# Redesigning a nanobody against a Treponema pedis protein

The target was the DUF3343 domain-containing protein from Treponema pedis.

Target sequence: MNTEVFAIFSFSSSHYAIAAEIAVKGKEEARLIPLPPEISAGCGLVLRVKEDAVKNTAELLNGAEIPYEEIYKLTVENKKRIAEKYDLL

Starting nanobody, numbered sequentially along the chain: QVQLQESGGGLEQPGGSLRLSCATSGVVESINIYGWYRQAPGKQRELVATFASGKRPNYADFVEGRFTISRDNAKNTVYLQMNGLRPEDTAVYYCHALSLDYEEDTVTYYWGQGTQVTVSS

Modelled complex:
Amino acid sequence: MNTEVFAIFSFSSSHYAIAAEIAVKGKEEARLIPLPPEISAGCGLVLRVKEDAVKNTAELLNGAEIPYEEIYKLTVENKKRIAEKYDLL
Amino acid sequence: QVQLQESGGGLEQPGGSLRLSCATSGVVESINIYGWYRQAPGKQRELVATFASGKRPNYADFVEGRFTISRDNAKNTVYLQMNGLRPEDTAVYYCHALSLDYEEDTVTYYWGQGTQVTVSS
């Protein structure tokens, strides 16, 4: 059973998603993926990072003044994926 | 498969203009996003402009309204119109294209070889 858990950041435009990957690349393991169909979003790209990198990723994006919309937990099990919205304060 | 080939770079005076072209060929209907990057010597690549099908273009803050990205669908060509050129715009400009694969959760990047833009001081 192969189960992996990631975090994804959503964005209002592809420009911000691409800029986010640039800002995080080399500092955290991150890549762009297509928006999972279960998520309502503003554009078709999201930034995927390891679950334990969420805090540092958010700090990097804030420091670079790159706005993101929401953070989701992405669980990948047997090549199927489930995305669950984080409850933000 | 997508191939990108840039052209239109060159030497210009401050305040001048250049129009960069990016000819796209291959499976061009698979492309979801077009854009331009630039890279000056000793610096990291930086995103200049992006254009997603059916959406308004986005620009980096340093563009300050001077550049315009567009696409000619009949020619399969993406443009970057650069006006008000400054010495700090000196860089190699790369066209890029992104193709999204929702089944494989992958984004594929395509880049051209770059075209040099030099703005003299």

All structures and binding outcomes here were computed, and none was measured.

## CDR3 and the target's strands

The first design combined L to W at position 100 with V to N at position 107. Carrying both, the binder was predicted to be far weaker than the starting nanobody, which remained the template for further replacements. In CDR3, L100 had rested against target P34 and L45, and V107 against target L32, I33 and P34. The variant could not be placed reliably. A bulky indole and a polar amide might each have disturbed this hydrophobic patch.

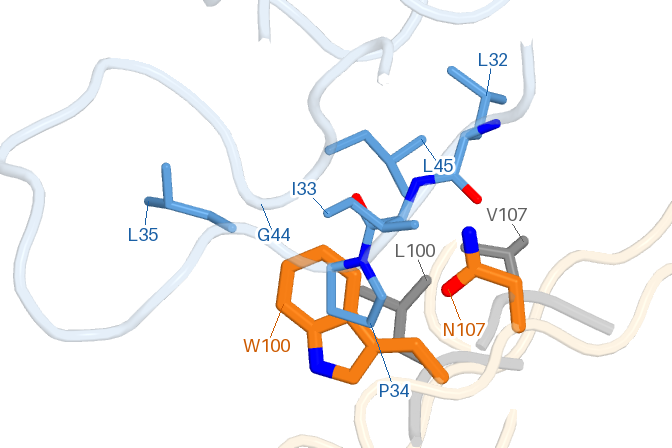
L to W at position 100 and V to N at position 107, overlaid on the template's pose, with old side chains gray, new ones orange, and target residues including L32, P34 and L45 blue. The close-ups each come from a single predicted structure, whose polar contacts are dashed; some don't hold up in repeat predictions, and the text doesn't count them.

The next replacements, D to Y at position 101 and Y to R at position 109, seemed to help predicted binding. Binder Y109 had hydrogen-bonded to target E21 and leaned on target L32; arginine gave up that packing and formed a salt bridge with the glutamate. Position 101 only grazed target P34 as either residue. Elsewhere, binder Y102 gained a hydrogen bond to the backbone of target G44, while binder D105 stopped packing against target R81. The new charge pair was the obvious explanation, though neither replacement was tested alone. This design became the template.

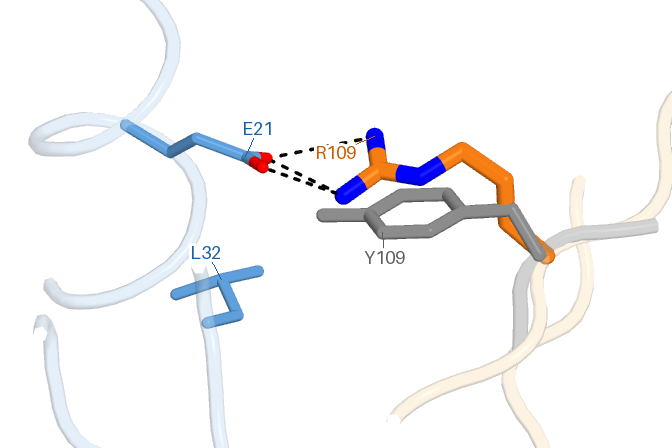
Y to R at position 109, with target E21 and L32.

With N swapped in for L at position 100, the binder ended up far weaker in the prediction, and the template was kept. No dependable pose emerged, but this time a single replacement was responsible. Asparagine is close to leucine in size, so the likely problem was putting a polar group against the hydrocarbon of target P34 and L45.

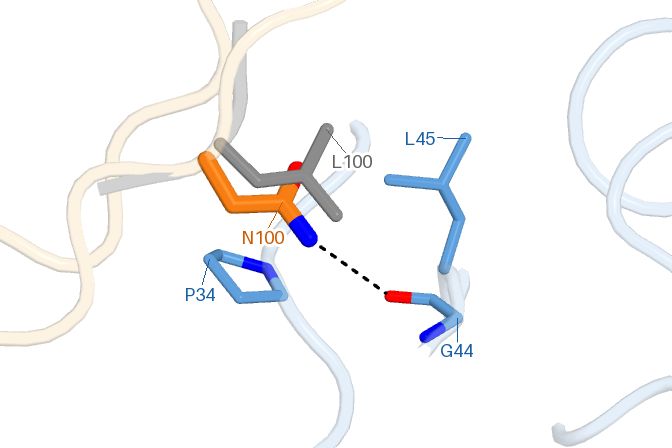
L to N at position 100, with target P34, G44 and L45.

Carrying L to I at position 98 and L to R at position 100, the binder was expected to be much weaker than the template. The two leucines had contacted target I18 and the target P34/L45 patch, respectively. The variant's placement was too uncertain to read new contacts, but a charge at position 100 would plausibly suit that patch no better than an amide had.

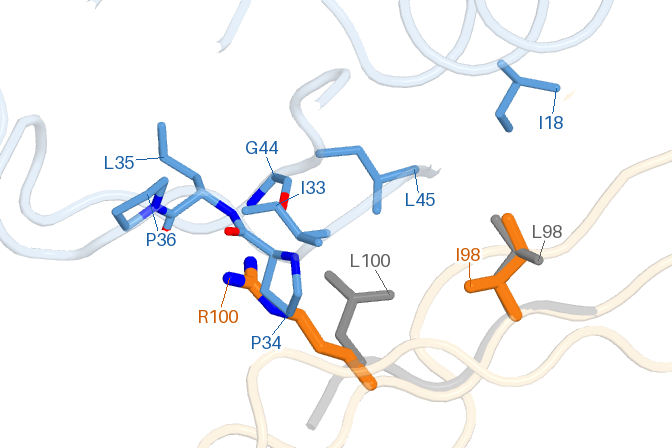
L to I at position 98 and L to R at position 100, overlaid on the template's pose, with target I18, P34 and L45.

## Around target E21, C43 and G44

Changing T to A at position 106 and R to W at position 109 appeared to hurt computed binding. Position 106 stayed at the fringe of target P34. Tryptophan lay against target I18 and L32, and binder framework residues Y37 and L47 picked up contacts with target I18 and A19, respectively, but the salt bridge to target E21 was gone. Extra packing apparently did not repay the loss of the charge pair, the threonine, or both.

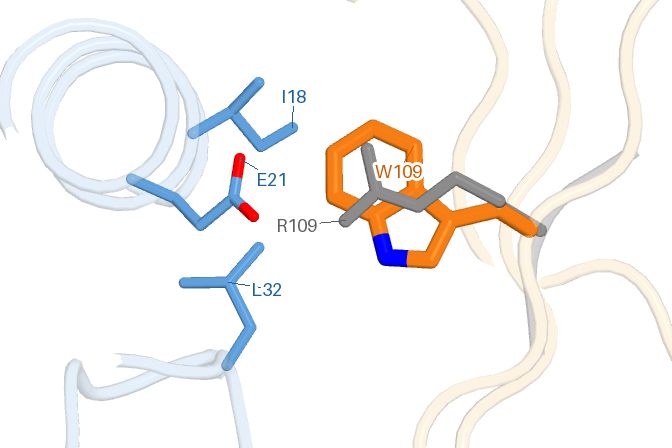
R to W at position 109, with target I18, E21 and L32.

With Y to F at position 102 and R to N at position 109, the modelled binder ended up far weaker. Binder Y102 had contacted target P34 and C43 and hydrogen-bonded to the backbone of target G44. Phenylalanine lacks the hydroxyl, and asparagine cannot form a salt bridge with target E21. Two polar anchors may have gone at once, although there was no trustworthy pose to check.

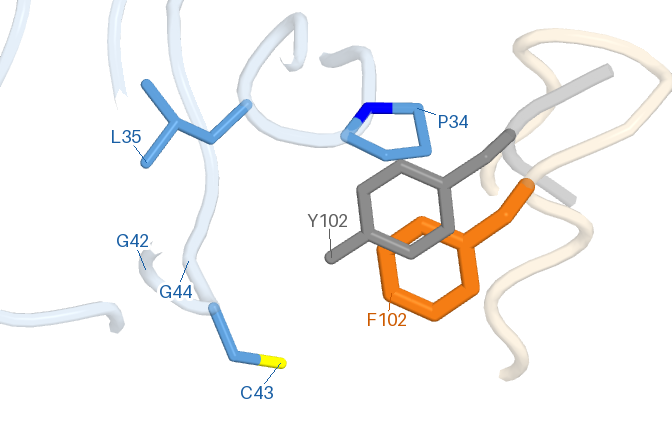
Y to F at position 102, with target P34, C43 and G44.

A design carrying K to Y at position 55 and R to Y at position 109 was predicted to bind far more weakly than the template, and its position on the target was unresolved. In CDR2, K55 had hydrogen-bonded to the backbone of target C43, while R109 in CDR3 had paired with target E21. Since the starting nanobody had found a pose with Y109, replacing the lysine probably contributed.

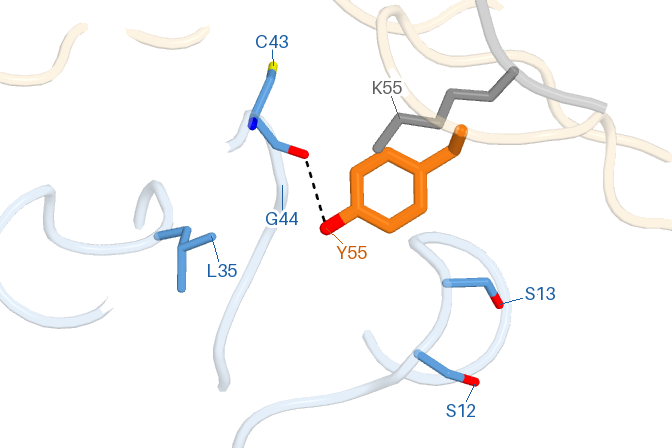
K to Y at position 55, with target S12, S13 and C43.

## CDR2 and target H15

The N to G replacement at position 58 seemed to improve predicted binding. Asparagine had packed against H15 on the target's helix. Glycine hardly reached that histidine, but neighboring binder Y59 gained a backbone hydrogen bond to it, and binder D105 again packed against target R81. Removing the side chain may have let the main chain settle more favorably. G58 was carried forward.

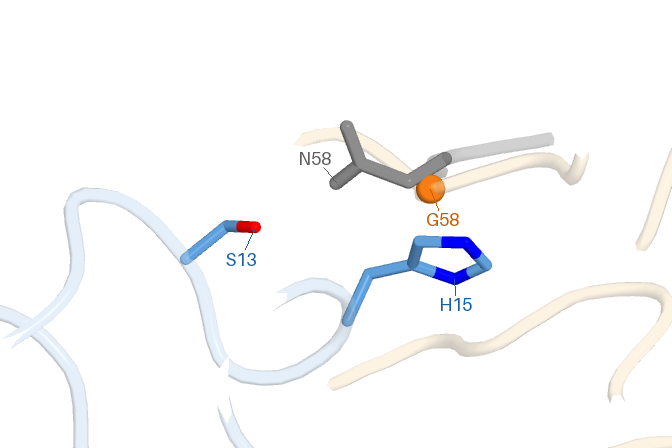
N to G at position 58, with target S13 and H15.

## CDR3 along target P34, L45 and R81

With D to Q at position 105 and V to I at position 107, the binder came out stronger in the prediction. Aspartate had contacted target I33 and formed a salt bridge with target R81. Glutamine lost both interactions, but still lay against that arginine, reached target P36 and hydrogen-bonded to the backbone of target P34. Its amide can donate a hydrogen bond, which a carboxylate cannot. Isoleucine kept valine's contacts with target L32, I33 and P34, perhaps filling the space better. Both replacements entered the template.

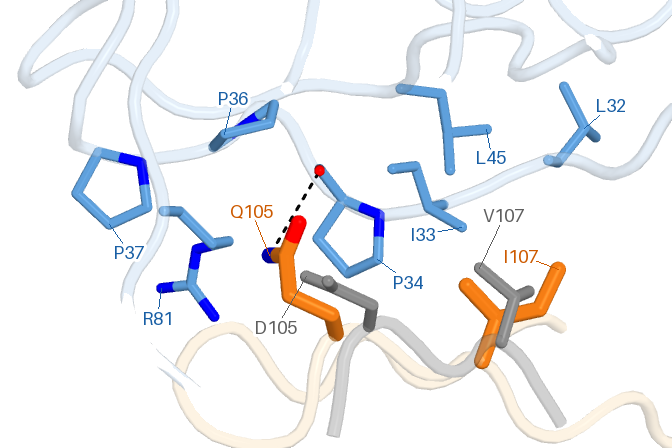
D to Q at position 105 and V to I at position 107, with target L32, I33, P34, P36 and R81.

Carrying L to F at position 100 and T to G at position 106, the binder was expected to be far weaker than this template. Phenylalanine kept leucine's partners and added target C43 and G44. Meanwhile, binder Y102 lost its contacts with target L35 and C43 and its hydrogen bond to target G44, as though the new ring had crowded it out. Glycine only skimmed target R31 and P34.

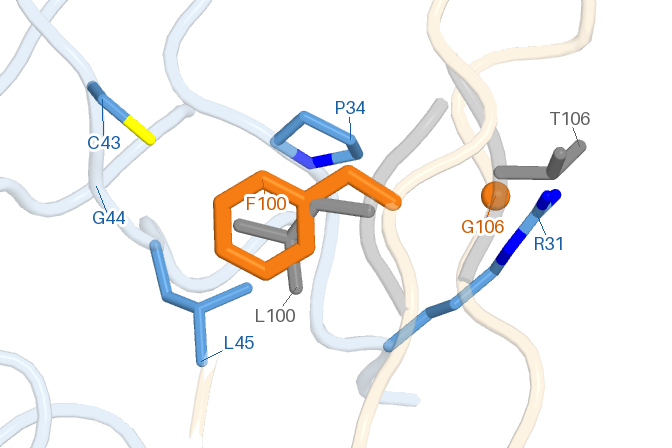
L to F at position 100 and T to G at position 106, with target R31, P34, C43, G44 and L45.

The L to M replacement at position 98 seemed to do essentially nothing to computed binding. Leucine had sat at the edge of contact with target I18 and L45, and the longer methionine packed against both. The cost of ordering a flexible side chain may have offset that gain. The template kept L98.

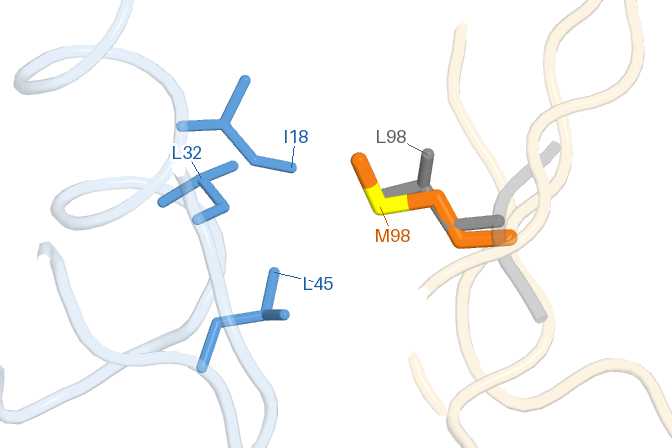
L to M at position 98, with target I18, L32 and L45.

With Q to D at position 105, the modelled binder ended up weaker. Aspartate recovered the salt bridge with target R81 and made a backbone hydrogen bond to target R31, but lost the hydrogen bond to target P34 and the contact with target P36. Binder Y102 also left target L35, and binder I107 left target I33. With isoleucine still in place, this reversion showed that the prediction preferred glutamine in its own right, even over a complementary charge.

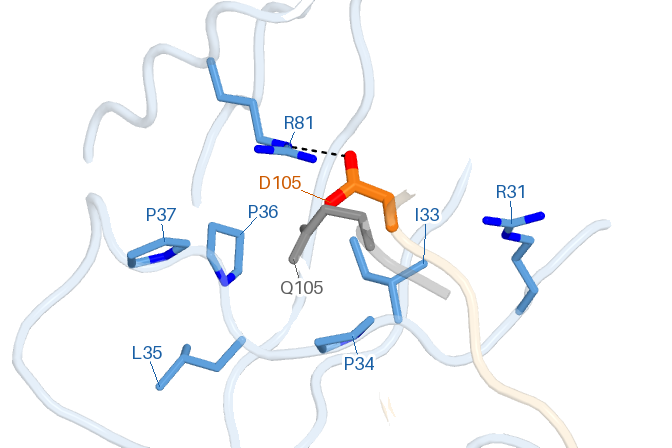
Q to D at position 105, with target R31, P34, P36 and R81.

Carrying L to F at position 100 and Q to D at position 105, the binder was predicted to be weaker than the template. Aspartate again traded glutamine's hold on target P34 and P36 for the salt bridge. Phenylalanine reached target G44, and binder Y102 lost its hydrogen bond there along with its contacts with target L35 and C43. A new backbone hydrogen bond from that tyrosine to target R81 apparently could not compensate.

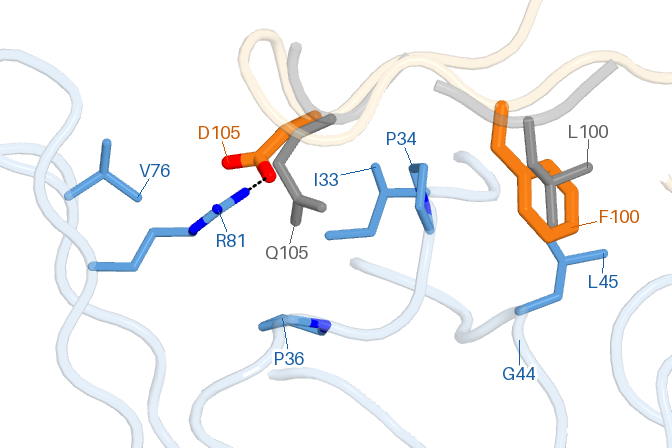
L to F at position 100 and Q to D at position 105, with target P34, G44, L45 and R81.

Pairing L to F at position 100 with Y to D at position 101 seemed to hurt modelled binding. Phenylalanine again added target G44, while position 101 remained marginal to target P34. Binder Y102 kept its interactions here, so its displacement could not account for every design containing F100. The contacts left this loss unexplained.

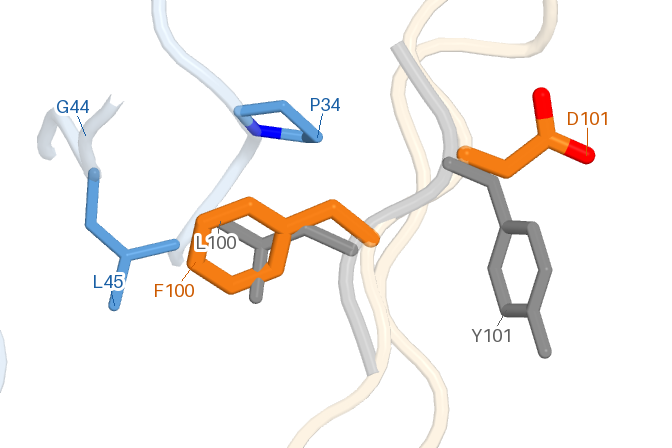
L to F at position 100 and Y to D at position 101, with target P34, G44 and L45.

With Y to D at position 101 and Q to D at position 105, the binder came out weaker in the calculation. Position 101 still only brushed target P34. Binder D105 paired with target R81 at the expense of glutamine's interactions with target P34 and P36, and binder I107 lost target I33. The replacement at 105 had already hurt alone, so the role of 101 stayed unclear.

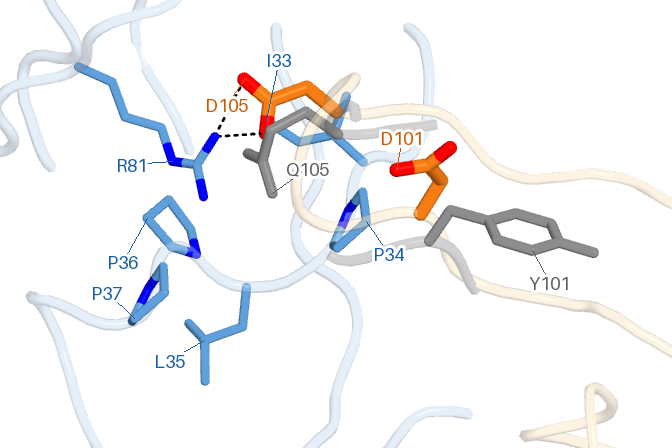
Y to D at position 101 and Q to D at position 105, with target I33, P34, P36 and R81.

A design carrying Q to D at position 105 and T to G at position 106 was expected to bind more weakly than the template. Aspartate engaged target R31, I33 and R81 but gave up target P34 and P36, and binder Y102 lost target L35. Glycine made little contact. Losing glutamine was a plausible cause, though glycine could have contributed.

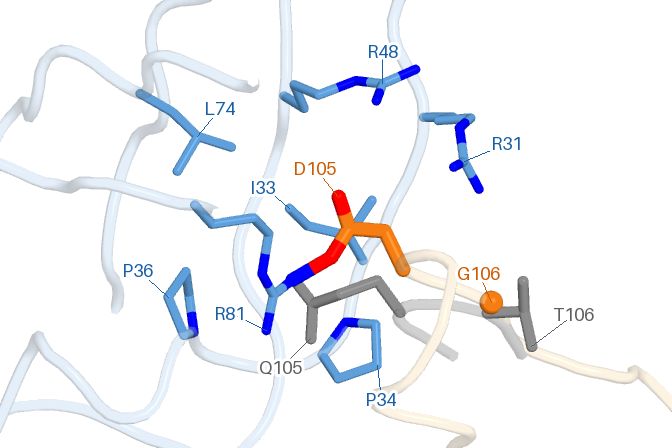
Q to D at position 105 and T to G at position 106, with target R31, I33, P34, P36 and R81.

On its own, T to G at position 106 appeared to reduce predicted affinity. Neither residue had much contact with the target, but neighboring binder Q105 slipped off target P36 and gained a backbone hydrogen bond to target R31. Threonine's branched side chain may have steadied the loop, which would also fit the earlier loss in the design containing A106. The template was kept.

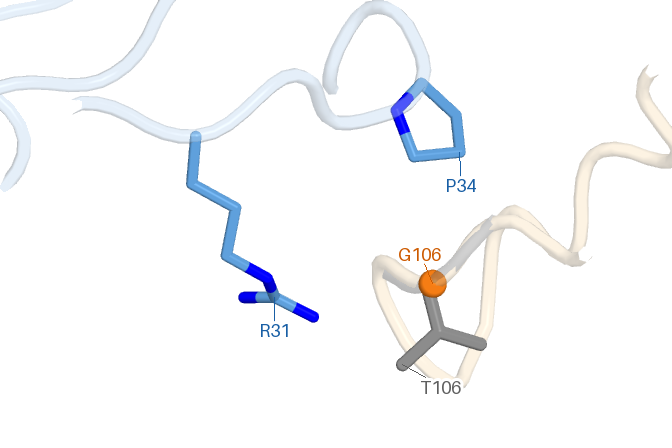
T to G at position 106, with target R31 and P34.

## The whole interface

The best design carried G58, Y101, Q105, I107 and R109. It was predicted to bind far better than the starting nanobody, with moderate confidence in the modelled interface.

Final sequence: QVQLQESGGGLEQPGGSLRLSCATSGVVESINIYGWYRQAPGKQRELVATFASGKRPGYADFVEGRFTISRDNAKNTVYLQMNGLRPEDTAVYYCHALSLYYEEQTITRYWGQGTQVTVSS

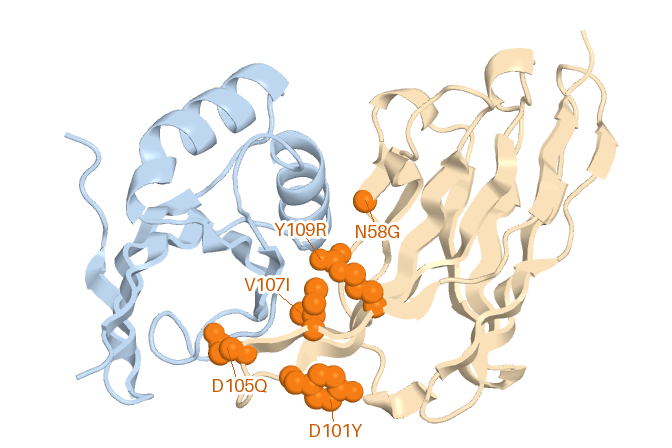
The final complex, with the target pale blue, the binder pale orange, and side chains that differ from the start as orange spheres.

The predictions favored a binder with moderately sized aliphatic side chains at the center: L100 against target P34 and L45, and I107 along target L32 to P34. Around them they favored specific polar partners, with Y102 and Q105 hydrogen-bonding to the target's backbone at G44 and P34, and R109 pairing with target E21. Binder I33, L47 and T50 covered the target's helix but were never varied, while glycine was preferred to asparagine at nearby position 58.

The predictions argued against aspartate at 105, glycine at 106 and a polar residue at 100. Designs with a charged or aromatic residue at 100, or that gave up R109, also fared worse, though always alongside a second replacement. Added packing or an extra salt bridge was no guarantee of better predicted binding, especially when it cost a hydrogen bond to the target's backbone.